Researcher: How does a small protein get a hold on a surface where aromatic rings and small side chains sit beside charged groups that prefer to stay in water? That is the problem posed by this site on ribonuclease P/MRP protein subunit POP5 from Microsporidia, and our binder has 84 residues to work with.

The target sequence, possibly one domain of the protein, is: MVRQKMRYIAVRIRFEKERNISLETSLLPFLKAKLMDDYGVSGLSKAGHLSVVEYMKHCKIALIRCDVSGYKNLLFTLATIGELNGLKCSMSTIWVSGILKKAMKRILKYVNAEKSMAKAMSK

The starting binder is: GKSRLVVYIYRNKEVAKGAIEALFEYARLRNYSPSMRLEKEGDKPYAVASMESPDGKDYIELRMMDFSEEDLEEFQRLAERLQQ

Modeller: All the structures and binding outcomes here come from computation, not from measurement. At the start, the binder's first helix lies against the target's Tyr39, Lys72 and Phe76, while its strands reach Phe76, Ala79 and Thr80. Each step is compared with the incumbent, the best design so far.

Researcher: The first replacement is binder Leu23 to Val. Is binding increased, decreased or unchanged?

Modeller: Greatly decreased, the prediction says. Leu23, in the first helix, rests against the target's Phe76, and with valine the binder has no reliable placement. Valine is shorter and branches next to the backbone, so it may both fall short of the ring and suit the helix less well. The starting design remains the incumbent.

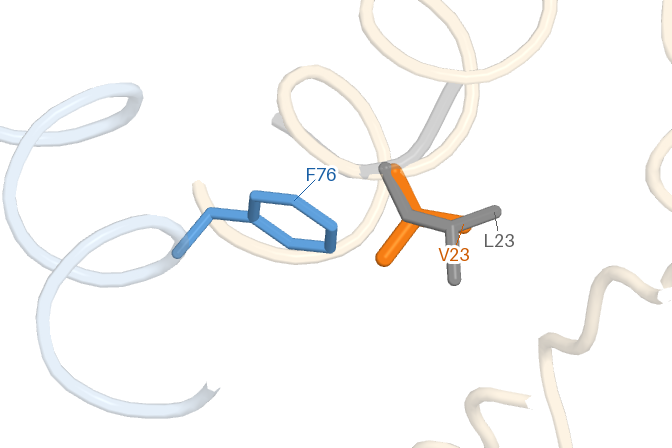
Binder Leu23 to Val beside target Phe76, with the old side chain in gray, the new one in orange and the target in blue. Throughout, dashed lines are the polar contacts of just the one model drawn; a bond that most other predictions lack is treated as absent in the text.

Researcher: Does Ile9 to Phe improve on the incumbent?

Modeller: Yes, predicted binding improves. Ile9, on the binder's first strand, has no consistent contact with the target, whereas phenylalanine just grazes the target's Ala79. The longer side chain may extend the nonpolar face, though so light a touch is only a partial explanation. Phe9 is carried forward.

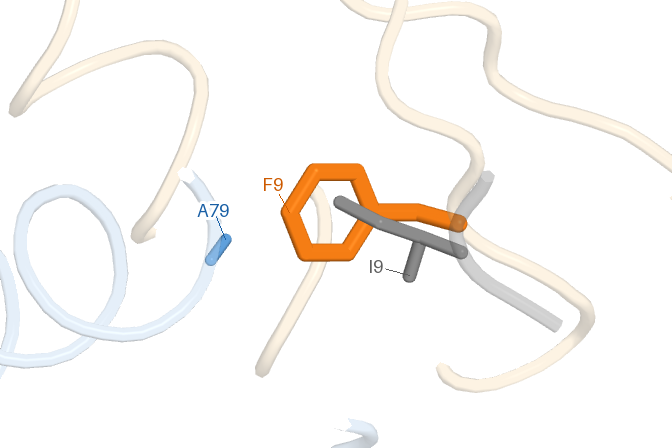
Binder Ile9 to Phe near target Ala79.

Researcher: How would you characterise Val7 to Met together with Leu23 to Ile?

Modeller: Very unfavourable: modelled binding suffers badly. In the incumbent, Val7 on the first strand meets the target's Ala79, and Leu23 meets its Phe76. The variant has no dependable binding position. Isoleucine branches near the backbone as valine does, which could be the same trouble again, but the methionine may also contribute. Neither is kept.

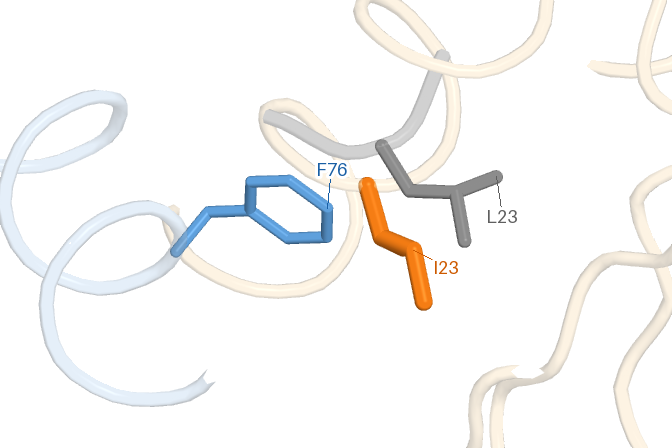
Binder Leu23 to Ile beside target Phe76.

Researcher: Is Ala22 to Ser a gain or a loss?

Modeller: Seemingly a large loss in predicted binding. Ala22, in the first helix, touches the target's Phe76 and hydrogen-bonds through its backbone to the target's Tyr39. Serine keeps that bond and adds one to the backbone of the target's Lys72, but gives up the Phe76 contact. I infer that the hydroxyl takes up room the site can hardly spare, at a cost the new bond does not repay. Alanine stays.

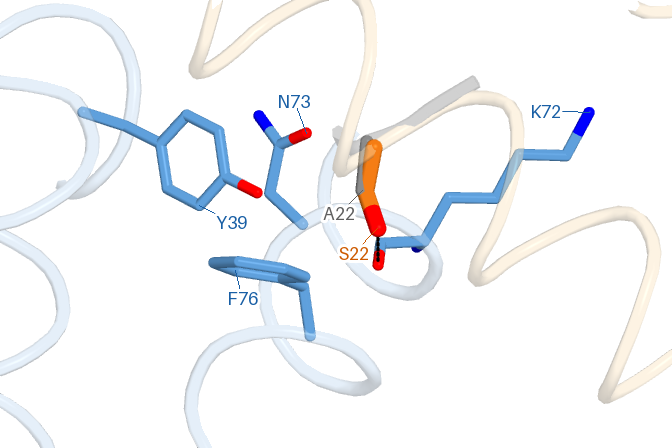
Binder Ala22 to Ser among target Tyr39, Lys72, Asn73 and Phe76.

Researcher: Classify the effect of Tyr32 to Trp on binding.

Modeller: Increased, by the prediction. This is a binder loop position, and neither ring makes lasting contact with the target. Nearby, the binder's Arg30 gains a hydrogen bond to the backbone of the target's Asp38. The larger ring might settle the end of the helix, but any such effect is indirect. Trp32 joins the incumbent.

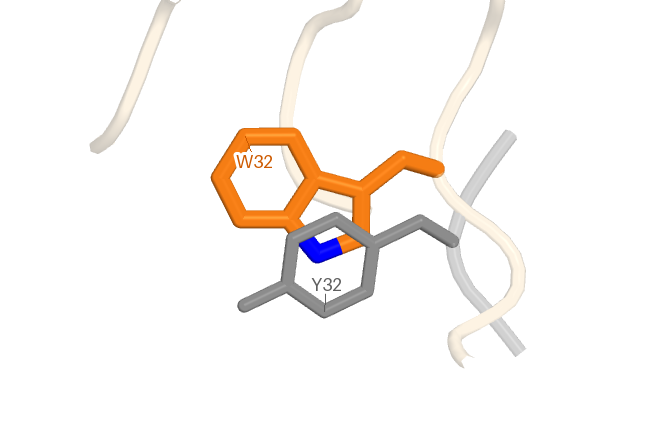
Binder Tyr32 to Trp, with no target residue close enough to draw.

Researcher: Compared with the incumbent, does Phe24 to Tyr plus Met64 to Phe bind better?

Modeller: Yes, it is expected to. Position 24 is in the binder's first helix and position 64 on its fourth strand, and neither engages the target before or after. The binder's Phe9, however, now reaches the target's Thr93. Altered packing within the binder could explain that, though neither replacement can be credited alone. Both are carried forward.

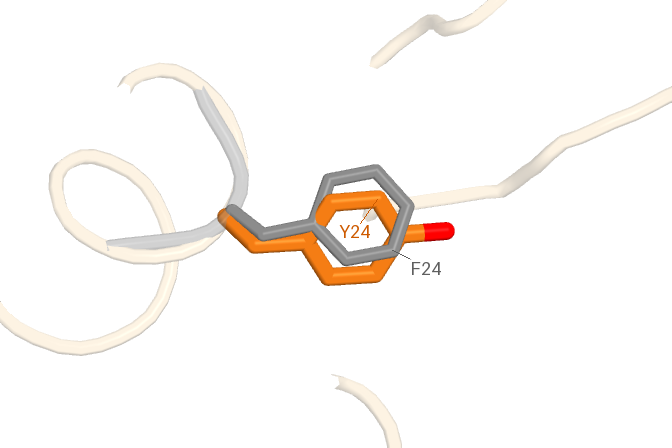
Binder Phe24 to Tyr, with no target residue close enough to draw.

Researcher: Characterise the effect of Ala22 to Asn.

Modeller: Strongly unfavourable for computed binding. Alanine has its backbone bond to the target's Tyr39 and its contact with Phe76, but with asparagine no trustworthy complex emerges. The amide is bulkier than serine's hydroxyl and needs hydrogen-bond partners of its own, so crowding is again plausible. The incumbent stands.

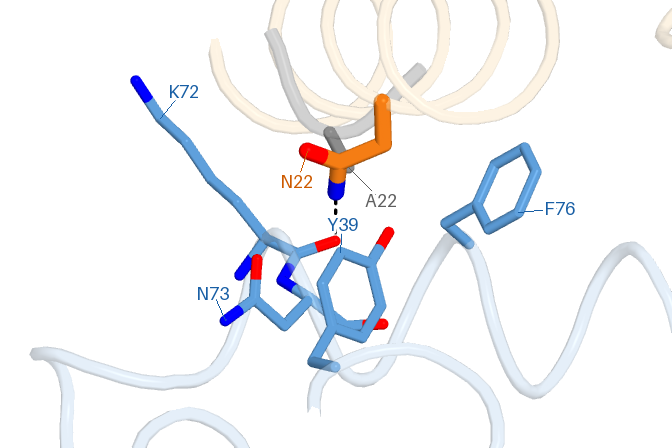
Binder Ala22 to Asn among target Tyr39, Lys72, Asn73 and Phe76.

Researcher: In your view, is Tyr26 to Val a gain or a loss?

Modeller: A heavy loss, going by the model. Tyr26 projects from the binder's first helix and spans the target's Asp38, Tyr39 and Phe76. With valine, the binder's position becomes uncertain. A short, branched side chain probably cannot cover the surface that a flat ring does. Tyrosine is retained.

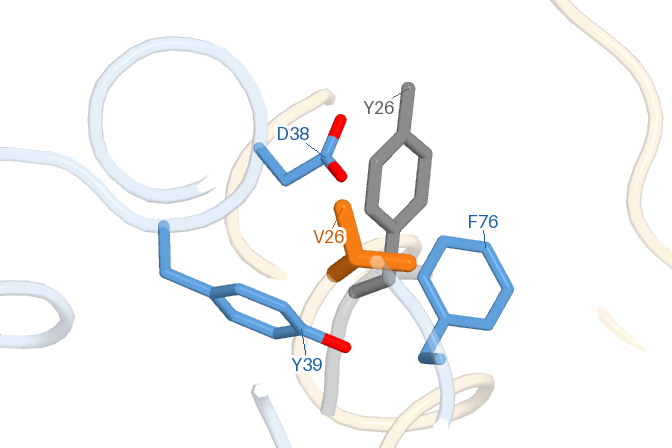
Binder Tyr26 to Val beside target Asp38, Tyr39 and Phe76.

Researcher: Take Glu21 to Met with Glu25 to Val. Is binding increased, decreased or unchanged?

Modeller: Sharply decreased in the prediction. Both sit in the binder's first helix, where Glu21 leans on the target's Lys72 and forms a salt bridge with it, and Glu25 lies along the target's Tyr39. The variant finds no convincing way to dock. It drops both negative charges and puts valine into a helix, and this step cannot separate those effects. Both glutamates stay.

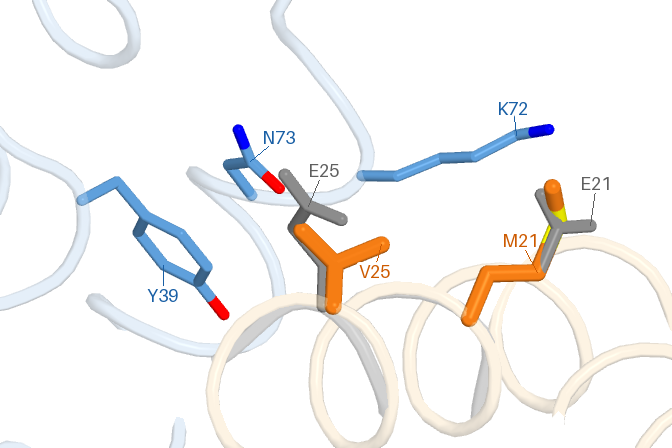
Binder Glu21 to Met and Glu25 to Val, laid onto the earlier design's pose, near target Tyr39, Lys72 and Asn73.

Researcher: Does Ala22 to Trp improve binding over the incumbent?

Modeller: No, predicted binding declines steeply. Alanine fits against the target's Phe76 with its backbone bonded to Tyr39, whereas the tryptophan variant cannot be placed with confidence. Aromatic neighbours might seem to welcome another ring, but this one probably holds the helix away from them. It is not kept.

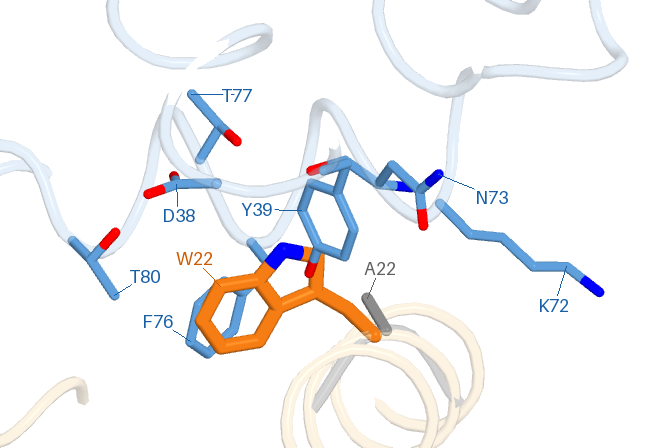
Binder Ala22 to Trp, laid onto the earlier design's pose, among target residues including Tyr39, Lys72, Asn73 and Phe76.

Researcher: How would you characterise Ala22 to Gly?

Modeller: Favourable: modelled binding improves. Glycine keeps the backbone bond to the target's Tyr39 and loses the contact with Phe76. Elsewhere, the binder's Asn12 gains a hydrogen bond to the backbone of the target's Ile94, and binder Val15 meets target Trp95, while binder Phe9 leaves target Thr93.

Serine also loses the Phe76 contact, so that loss alone hardly explains its result. Size fits all the replacements here better: everything tried that is larger than alanine does badly, and removing the methyl may let the helix settle differently. Glycine usually costs a helix some stability, but Gly22 enters the incumbent.

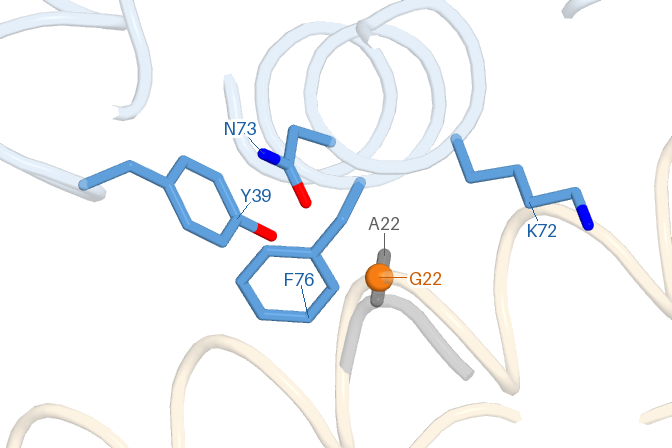
Binder Ala22 to Gly among target Tyr39, Lys72, Asn73 and Phe76.

Researcher: Is Leu29 to Met a gain or a loss?

Modeller: Seemingly neither; predicted binding is a wash. Late in the binder's first helix, leucine and methionine both lie against the target's Tyr39. They are nonpolar and similar in size, which is apparently enough here. The incumbent keeps leucine.

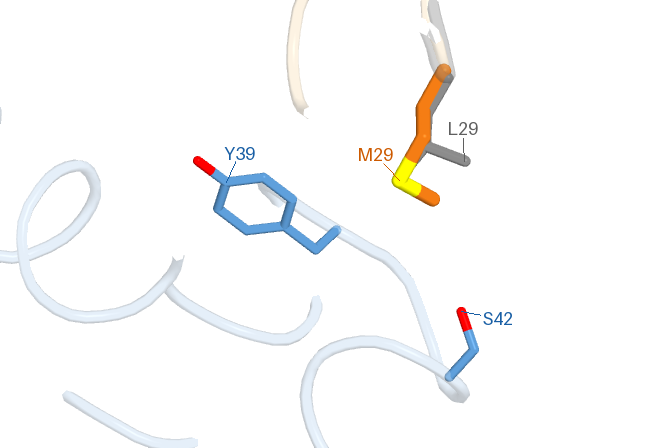
Binder Leu29 to Met near target Tyr39 and Ser42.

Researcher: Classify the effect of Tyr26 to His.

Modeller: Essentially unchanged, as computed. Histidine covers the same target residues as tyrosine: Asp38, Tyr39 and Phe76. The binder's Arg30 trades its hydrogen bond to the backbone of target Asp38 for one to the backbone of target Met36. Set beside valine, this suggests that a flat ring matters more than tyrosine's hydroxyl. Tyr26 stays.

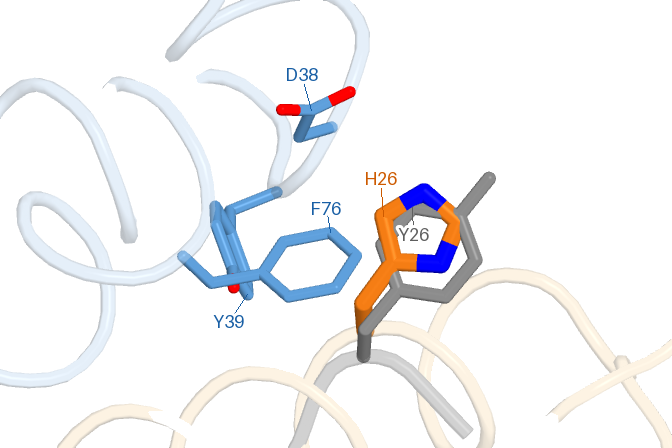
Binder Tyr26 to His beside target Asp38, Tyr39 and Phe76.

Researcher: Is Val7 to Trp an improvement on the incumbent?

Modeller: No, expected binding declines. Valine touches the target's Ala79, and tryptophan extends that to Thr80, Ile81 and Gly82. Yet binder Leu5 loses target Thr80, and binder Ile60 loses target Phe76. The big ring may prop the sheet away from the target, winning local contact at its neighbours' expense. Valine is retained.

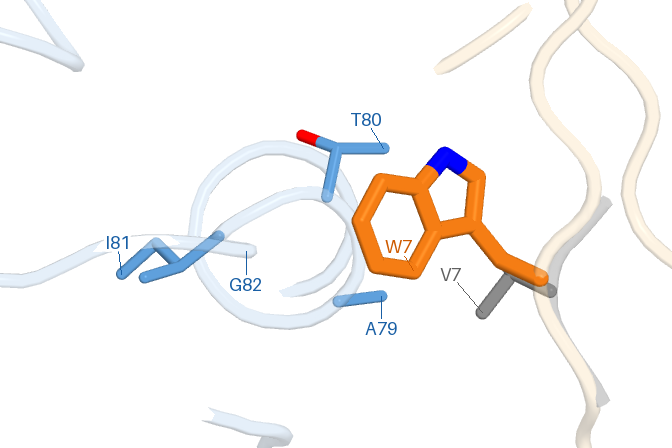
Binder Val7 to Trp against target Ala79, Thr80, Ile81 and Gly82.

Researcher: Characterise the effect of Lys2 to Arg.

Modeller: Neutral: predicted binding is about the same. The position is in a loop at the start of the binder, and neither side chain holds a contact with the target. The positive charge is preserved too, so little changes. Lysine stays.

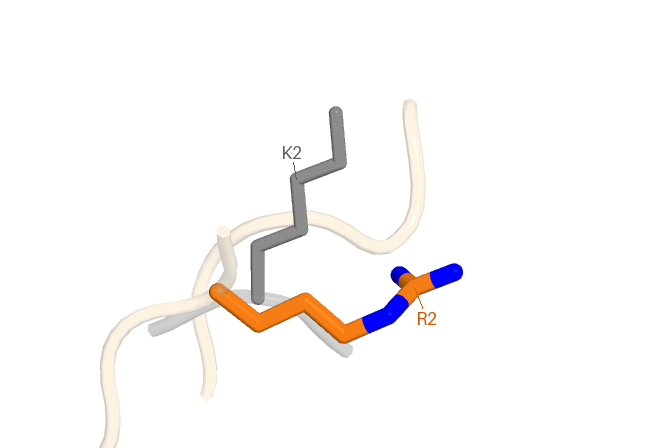
Binder Lys2 to Arg, with no target residue close enough to draw.

Researcher: Would you call Glu21 to Ser a gain or a loss?

Modeller: Seemingly neither, in the model. Serine still touches the target's Lys72 but cannot form the salt bridge, which therefore looks dispensable in this incumbent, perhaps because water competes for both charges. Losing that bridge is thus a doubtful explanation for the earlier result with Met21 and Val25, though either of those side chains could be responsible. Glu21 remains.

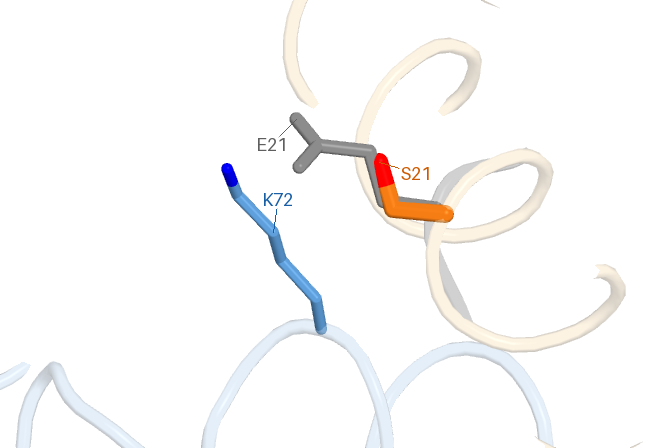
Binder Glu21 to Ser beside target Lys72.

Researcher: With Leu5 to Asn, is binding increased, decreased or unchanged?

Modeller: About unchanged, by the prediction. Leucine, on the binder's first strand, sits against the target's Thr80, and asparagine only brushes it. That contact seems to contribute little, since it can loosen without evident cost. The incumbent keeps leucine.

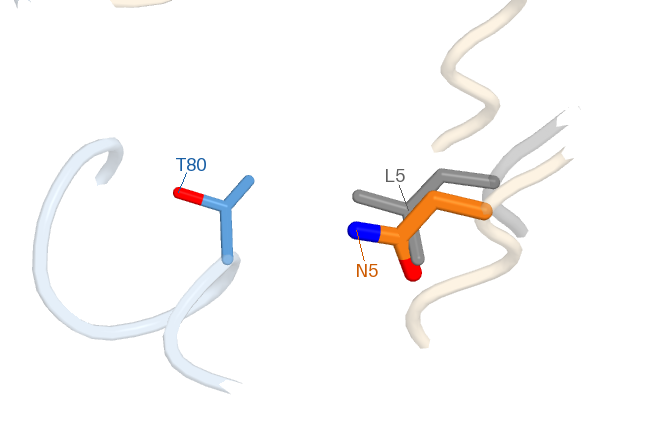
Binder Leu5 to Asn near target Thr80.

Researcher: Which design comes out best overall?

Modeller: The incumbent carrying Ile9 to Phe, Ala22 to Gly, Phe24 to Tyr, Tyr32 to Trp and Met64 to Phe. Its predicted binding is far better than the starting design's, and its interface is modelled with confidence.

Its sequence is: GKSRLVVYFYRNKEVAKGAIEGLYEYARLRNWSPSMRLEKEGDKPYAVASMESPDGKDYIELRFMDFSEEDLEEFQRLAERLQQ

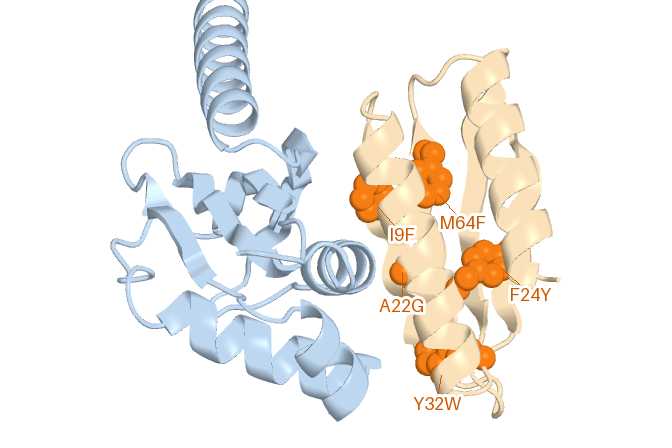
The whole final complex, with the target in pale blue, the binder in pale orange and the side chains that differ from the start as orange spheres.

Researcher: What does this target want from a binder?

Modeller: The predictions favor a helix fitted closely against the target's Tyr39 and Phe76. On the binder, that means glycine at 22, leucine at 23, a flat ring such as tyrosine or histidine at 26, and a nonpolar side chain such as leucine or methionine at 29. From the binder's sheet, Met51, Ile60 and Leu62 also gather around Phe76, although they are not varied here, while a compact Val7 and the larger Phe9 cover the target's Ala79.

At one end of the binder's helix, Arg30 bonds to the backbone of target Asp37 and Asp38. At the other, binder Asn12, Glu14 and Val15 engage the target strand from Thr93 to Val96. Binder positions 2, 5 and 21 tolerate the single replacements tried, and aromatic replacements away from the interface appear to help indirectly.

The predictions argue against anything larger than alanine at binder position 22, valine at 23 or 26, and tryptophan at 7. They also disfavor the pairs Met7 with Ile23 and Met21 with Val25. An extra contact or hydrogen bond seems worth having only if the rest of the binder can still sit close.